# Refining a minibinder against a bacterial tRNA-binding domain-containing protein

Target, a bacterial tRNA-binding domain-containing protein or one domain of it: MTYAVEVVFEIDRNGYDEAATLVAGDVGGHEFPNSGKEFIEVVNGDASPINVTIITPGLVDGQAIGDRVVVVPATDRTKIGPFPPEKYNNANGMVQFDLSAITSVTLGVFSY

Starting binder, 64 residues: DNYYQFSGTPEEVSAELDKVLTPEQRRIVDENLEPGEKVLDFMLMPDGILIVRTKKRLIALDLN

The two are predicted to dock like this:
Amino acid sequence: MTYAVEVVFEIDRNGYDEAATLVAGDVGGHEFPNSGKEFIEVVNGDASPINVTIITPGLVDGQAIGDRVVVVPATDRTKIGPFPPEKYNNANGMVQFDLSAITSVTLGVFSY
Amino acid sequence: DNYYQFSGTPEEVSAELDKVLTPEQRRIVDENLEPGEKVLDFMLMPDGILIVRTKKRLIALDLN
Repeated sequence: MTYAVEVVFEIDRNGYDEAATLVAGDVGGHEFPNSGKEFIEVVNGDASPINVTIITPGLVDGQAIGDRVVVVPATDRTKIGPFPPEKYNNANGMVQFDLSAITSVTLGVFSY
Repeated sequence: DNYYQFSGTPEEVSAELDKVLTPEQRRIVDENLEPGEKVLDFMLMPDGILIVRTKKRLIALDLN
């Protein structure tokens, strides 16, 4: 399984039509290029909560630091970010995140 | 990490914006909304950028 690469949509004070950009959750997880000015929005249309797990690839004293887990409640949505690159970027400059379930889950990646 | 975000009814979100923003910052938000456009949720970023979502769009506003 490989992480799905997401396009990052830049927003500003003129606004951006978020609904037109949301994509289905992928069982293999998602990744996006990260400068530190990005956030994701996860919309959970299912009747059960889901976990979004943001991978922290860095090591402290040779040991993995814990991943960041965010719960998106049933029939709700959550914004997650920003992602300091020194903590969250892998060697390719990407942030990777996993979904505990994808049923009726949509998401988008945005920069500001 | 999420710095601070809030969602609720449009009335609850408006009240929360009044609590967390100065009057001047609140005017910046209001000036960037169309008549009748309501804020559904927001996220206050560590650098002073406010992410606002309405029914029609997602807006980034500089509150500094």

The target site includes a loop spanning I11 to D17, the helical residue E18, strand residues F39, E41 and R77 to I80, and loop residues G81, P82 and Y112. The binder meets it mainly with its strands, the fourth pairing backbone to backbone with target D12, R13 and Y16.

All structures and binding outcomes here are computed, not measured. Each candidate adds substitutions to the parent sequence, meaning the best design so far.

## Candidate 1

I49->V/L58->S/I59->M, compared with the parent sequence, is predicted to enhance affinity. On the binder's fourth strand, S58 gives up leucine's contacts with target F39 and F110 but hydrogen bonds to target E18, plausibly a better match for that carboxylate. Binder M59 touches target G15 instead of R13, and V49 stays against target Y112. The gain belongs to the set, and all three are carried forward.

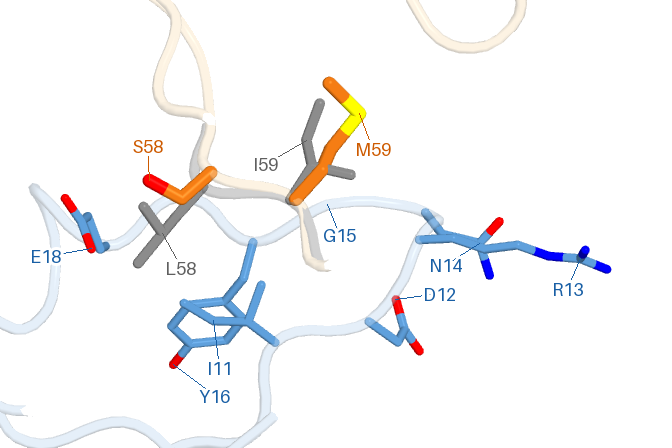
L58->S and I59->M beside target I11 to Y16 and E18, with old side chains gray, new ones orange and target residues blue. Throughout, dashed lines are the polar contacts of just the one model drawn; the text goes by what most predictions agree on, which may be fewer bonds.

## Candidate 2

It would seem that P46->D/A60->E/L61->M leaves predicted affinity much lower. Binder loop residue 46 loses its contact with target P82. On the fourth strand, binder E60 loses its backbone pairing with target R13, though a hydrogen bond remains, and M61 still touches R13. Placing an acid beside target I11 and D12 may also be costly. The parent sequence stays.

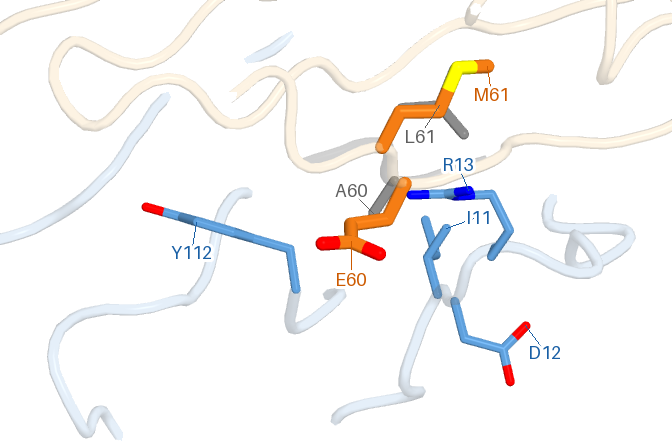
A60->E and L61->M near target I11, D12, R13 and Y112.

## Candidate 3

Next is Q5->L, modelled to bind about as strongly as the parent sequence. On the binder's first strand, leucine cannot make glutamine's hydrogen bond to the backbone of target K79, but it still rests against that residue. The bond appears dispensable. The substitution is not adopted here.

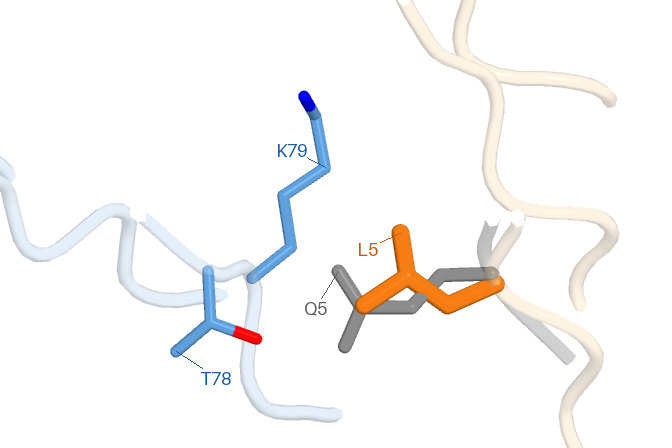
Q5->L beside target T78 and K79.

## Candidate 4

Q5->L/N32->Q/K38->E is probably tighter than the parent sequence, by prediction. Binder L5 behaves as before, and since it was neutral alone, the other substitutions or the combination presumably matter. Yet binder helix residue 32 only grazes target R13 in either form, and loop residue 38 makes no lasting contact. Apart from binder A60 newly reaching target Y112, the contacts offer little explanation. All three are carried forward.

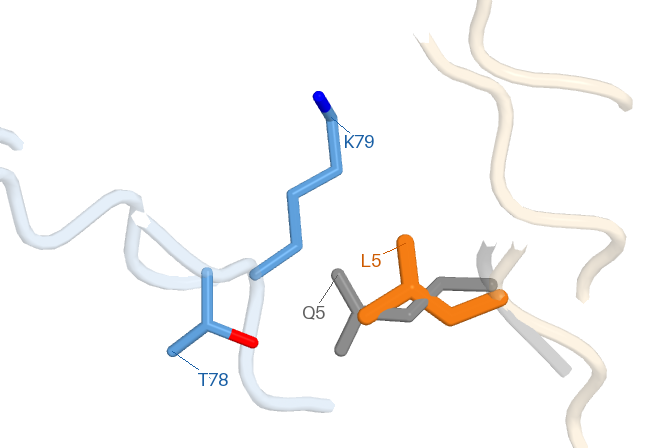
Q5->L with target T78 and K79.

## Candidate 5

If we introduce D41->E/R53->H/R57->E, we can expect much looser binding. The binder's longer acid at 41, on the second strand, adds a salt bridge with target R77 to the one with K79. Binder H53, on the third strand, hydrogen bonds to target E18 and R77. However, binder E57 loses arginine's hydrogen bond to the backbone of target N14 and its contact with G15. Removing two positive charges near target acids may outweigh the new bonds. None is kept.

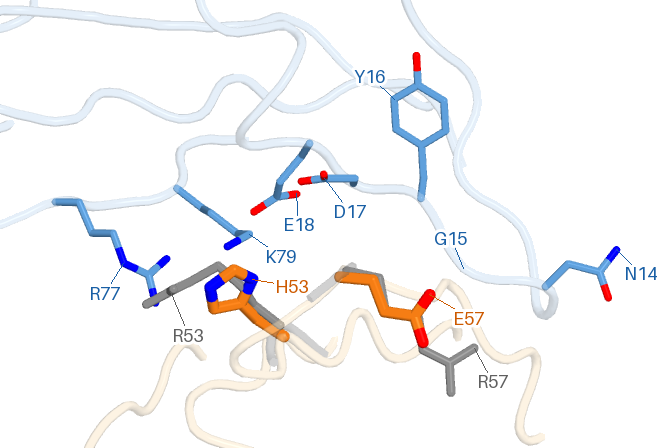
R53->H and R57->E near target N14 to E18, R77 and K79.

## Candidate 6

Q32->N/V49->I/S58->L, compared with the parent sequence, is predicted to reduce affinity sharply. These reversions change little locally at binder positions 32 and 49. Binder L58 regains target I11, F39 and F110 but cannot hydrogen bond to E18, and binder A60 leaves target Y112. The lost hydrogen bond is a reasonable suspect, though this candidate does not isolate it. The parent sequence stands.

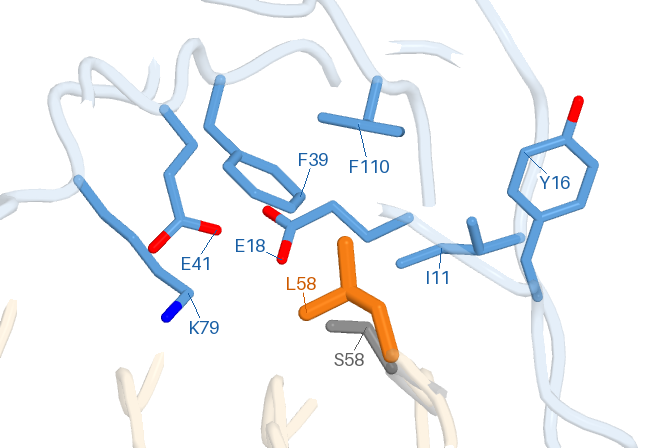
S58->L among target I11, Y16, E18, F39 and F110.

## Candidate 7

It would seem that S58->A leaves predicted affinity lower. Alanine preserves the backbone pairing with target Y16 and still touches E18, but it has no hydroxyl to offer that carboxylate. With the other contacts unchanged, this is good evidence that the hydrogen bond contributes. Binder S58 stays.

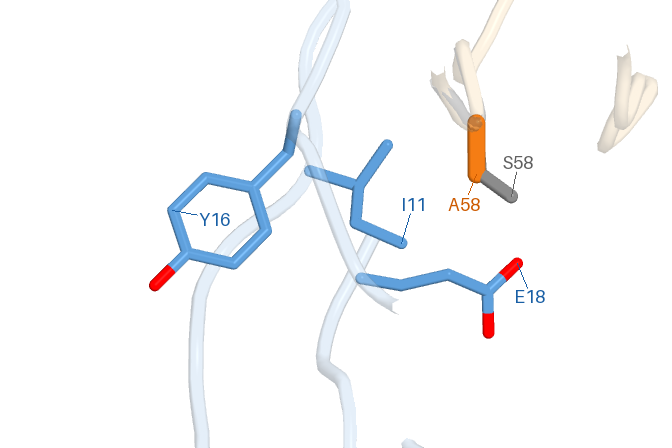
S58->A beside target I11, Y16 and E18.

## Candidate 8

With V49->I, the binder is computed to bind about as strongly as the parent sequence. Either branched hydrophobic side chain sits against target Y112 from the third strand. Elsewhere, binder D1 loses salt bridges with target R68 and K87 at no evident cost. Valine is retained, and this result points to position 58 or 32 for the drop in candidate 6.

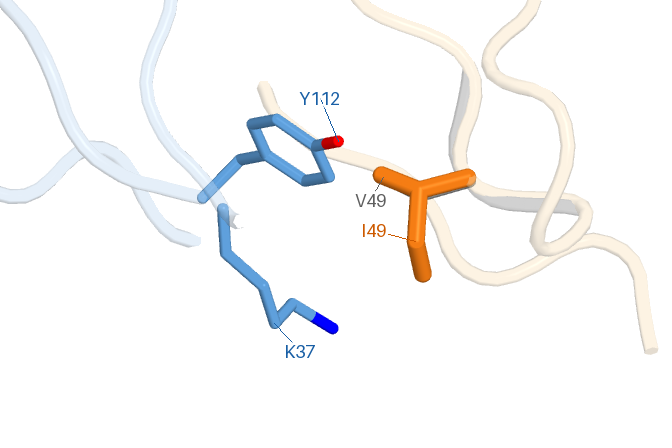
V49->I near target K37 and Y112.

## Candidate 9

Y3->F/R53->Y/L61->H is probably far looser than the parent sequence, as the prediction finds no reliable placement for the binder. In the parent sequence, binder Y3 touches target G81, R53 lies along target R77, and L61 meets target R13. Without a trustworthy structure, we cannot say which change disrupts the interface. All three are discarded.

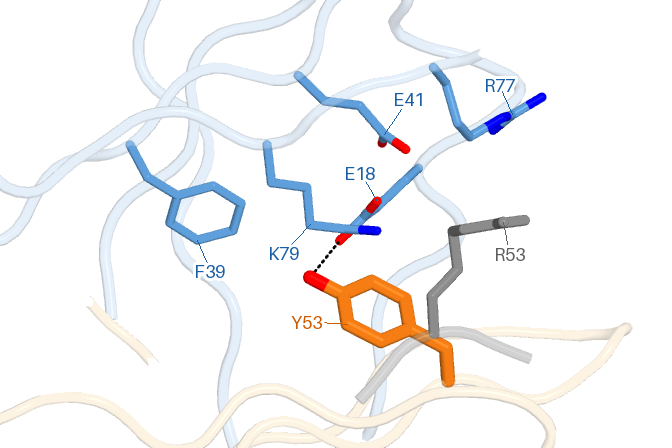
R53->Y with target E18, F39, E41, R77 and K79.

## Candidate 10

If we introduce R53->K, we can expect looser binding. Lysine keeps the positive charge and the contact with target R77, and even forms salt bridges with target E18 and E41. These contacts do not explain the decline. Arginine's broad, flat guanidinium group may fit against target R77 better than lysine's compact tip. Binder R53 stays.

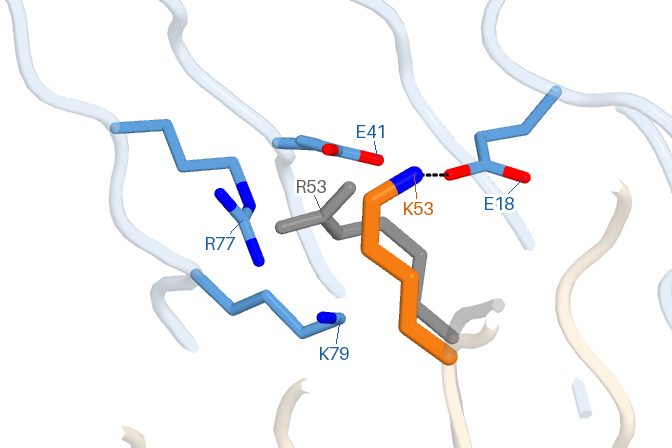
R53->K among target E18, E41, R77 and K79.

## Candidate 11

D1->E/Y3->A/P46->Y, compared with the parent sequence, is predicted to roughly preserve affinity. At the binder's N-terminus, E1 loses the salt bridges with target R68 and K87, and A3 only brushes target G81 and P82. Binder Y46 loses proline's contact with target P82. Binder N2 gains a hydrogen bond to target R68, which may compensate, or these loop contacts may simply matter little. The parent sequence is unchanged.

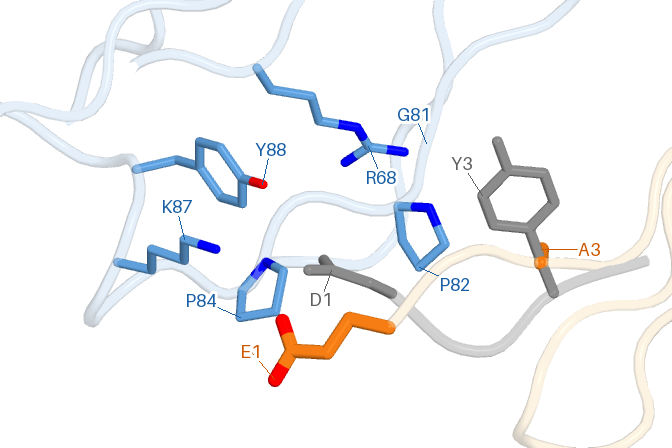
D1->E and Y3->A near target R68, G81, P82, P84, K87 and Y88.

## Candidate 12

It would seem that R53->Q leaves predicted affinity far lower. Glutamine hydrogen bonds to target E18, R77 and K79, and it removes a positive charge from beside the latter two, which looks attractive. Yet the neutral residue costs more than lysine did. A likely inference is that a cation is useful here, near target E18 and E41, despite its positive neighbours. Arginine remains.

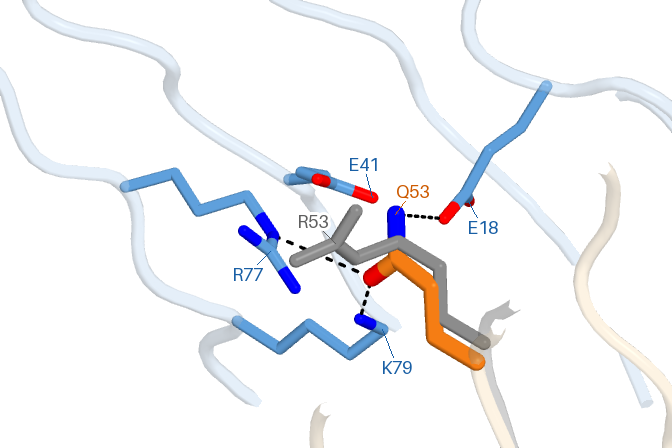
R53->Q among target E18, E41, R77 and K79.

## Candidate 13

We turn to D1->S, modelled to bind more strongly than the parent sequence. Serine abandons the salt bridges with target R68 and K87 and only skims target P84, while binder I51 gains contact with target K79. Releasing the terminus may let the strands settle better, although losing those bridges brought no gain in candidates 8 and 11, so the cause is uncertain. Binder S1 is carried forward.

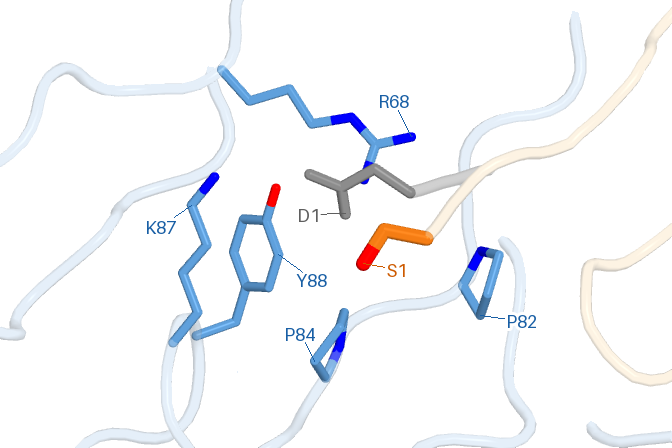
D1->S near target R68, P82, P84, K87 and Y88.

## Candidate 14

L5->Y/R53->Q/R57->Q is probably much looser than the parent sequence, by prediction. Binder Y5 extends to target T78 as well as K79, and Q53 hydrogen bonds to target E18 and K79. Binder Q57 loses its hold on target N14 and G15. R53->Q alone was already very costly, so the other two substitutions cannot be judged. None is adopted.

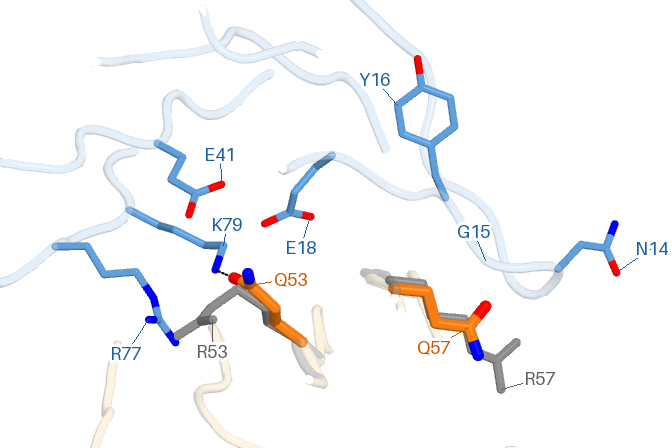
R53->Q and R57->Q near target N14 to Y16, E18, E41, R77 and K79.

## Candidate 15

If we introduce S1->I/L5->Q/R53->Q, we can expect much looser binding. Binder I1 settles against target P82 and P84, and Q5 restores the hydrogen bond to the backbone of target K79. Binder Q53 again bonds to target E18 and K79. The added contacts apparently cannot make up for the missing arginine, and the parent sequence stays.

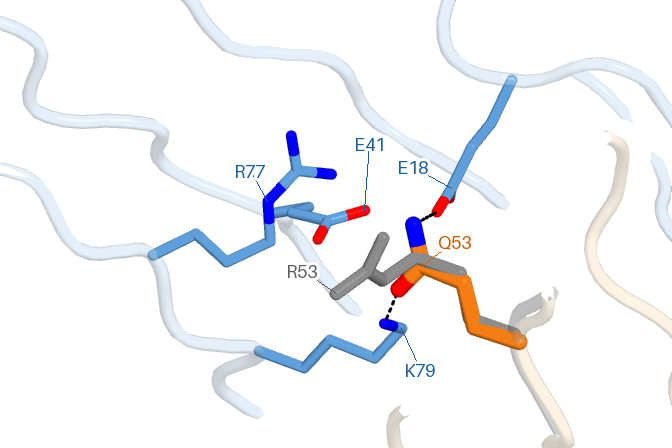
R53->Q with target E18, E41, R77 and K79.

## Candidate 16

Y3->N/R57->Y/A60->L, compared with the parent sequence, is predicted to reduce affinity greatly. Binder N3 gains a hydrogen bond to the backbone of target G81. On the fourth strand, however, Y57 lies against target G15 and Y16 without bonding to N14, and L60 loses backbone pairing with target R13. Binder M43 and I51 also shed contacts. As with E60, a larger residue at 60 may disturb the pairing, though neither case is isolated. The set is dropped.

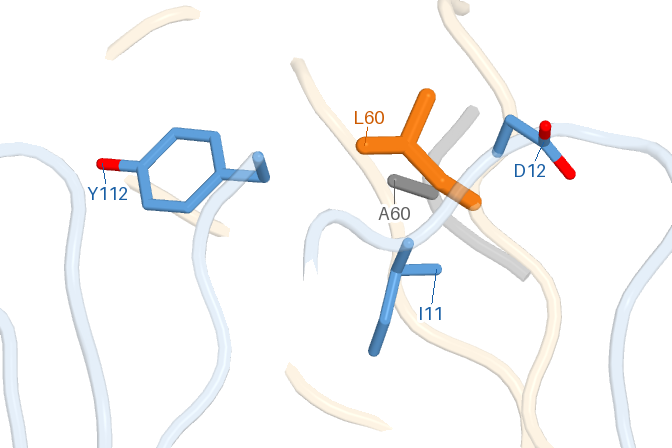
A60->L beside target I11, D12 and Y112.

## Candidate 17

It would seem that I51->R/R57->H/S58->G leaves predicted affinity far lower, with no dependable bound arrangement emerging. Binder I51 normally sits among target F39, K79 and Y112, an awkward setting for a positive charge. The other substitutions remove the side chains that hydrogen bond to target N14 and E18. Any of these could contribute, and none is kept.

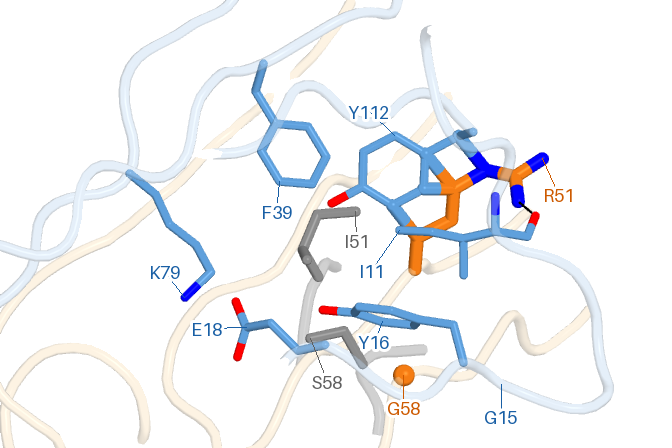
I51->R and S58->G with target I11, G15, Y16, E18, F39, K79 and Y112.

## The resulting design

Candidate 13 is the best overall, with a confidently modelled interface and predicted binding far stronger than at the start. It carries D1->S/Q5->L/N32->Q/K38->E/I49->V/L58->S/I59->M.

Final sequence: SNYYLFSGTPEEVSAELDKVLTPEQRRIVDEQLEPGEEVLDFMLMPDGVLIVRTKKRSMALDLN

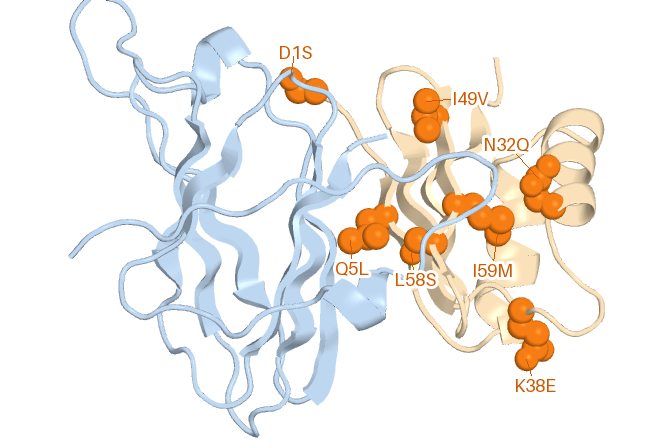
The whole final complex, with the target pale blue, the binder pale orange and side chains that differ from the start as orange spheres.

## What this target wants from a binder

The predictions favor a fourth strand paired with the backbone of target D12, R13 and Y16. Binder position 58 prefers serine, whose hydroxyl reaches target E18. Alanine at 60 and arginine at 57, which bonds to target N14, are worth preserving, although their replacements were tested only in combinations.

Binder position 53 has the clearest preference: arginine, lying against target R77 near E18 and E41. Lysine is predicted to weaken binding, and glutamine to weaken it far more.

The favored models also cover target F39, K79 to G81 and Y112 with hydrophobic binder residues M43, M45, V49 and I51, and position 49 accepts isoleucine too. Binder D41 and D47 form salt bridges with target K79 and K37, respectively. Position 5 takes leucine or glutamine, and position 1 does better with serine than aspartate.

The predictions advise against removing the charge at 53 or the hydroxyl at 58 and, more tentatively, against enlarging 60 or charging 51. Extra salt bridges and hydrogen bonds are no guarantee of improvement here, since several candidates gain them and are still predicted to bind more weakly.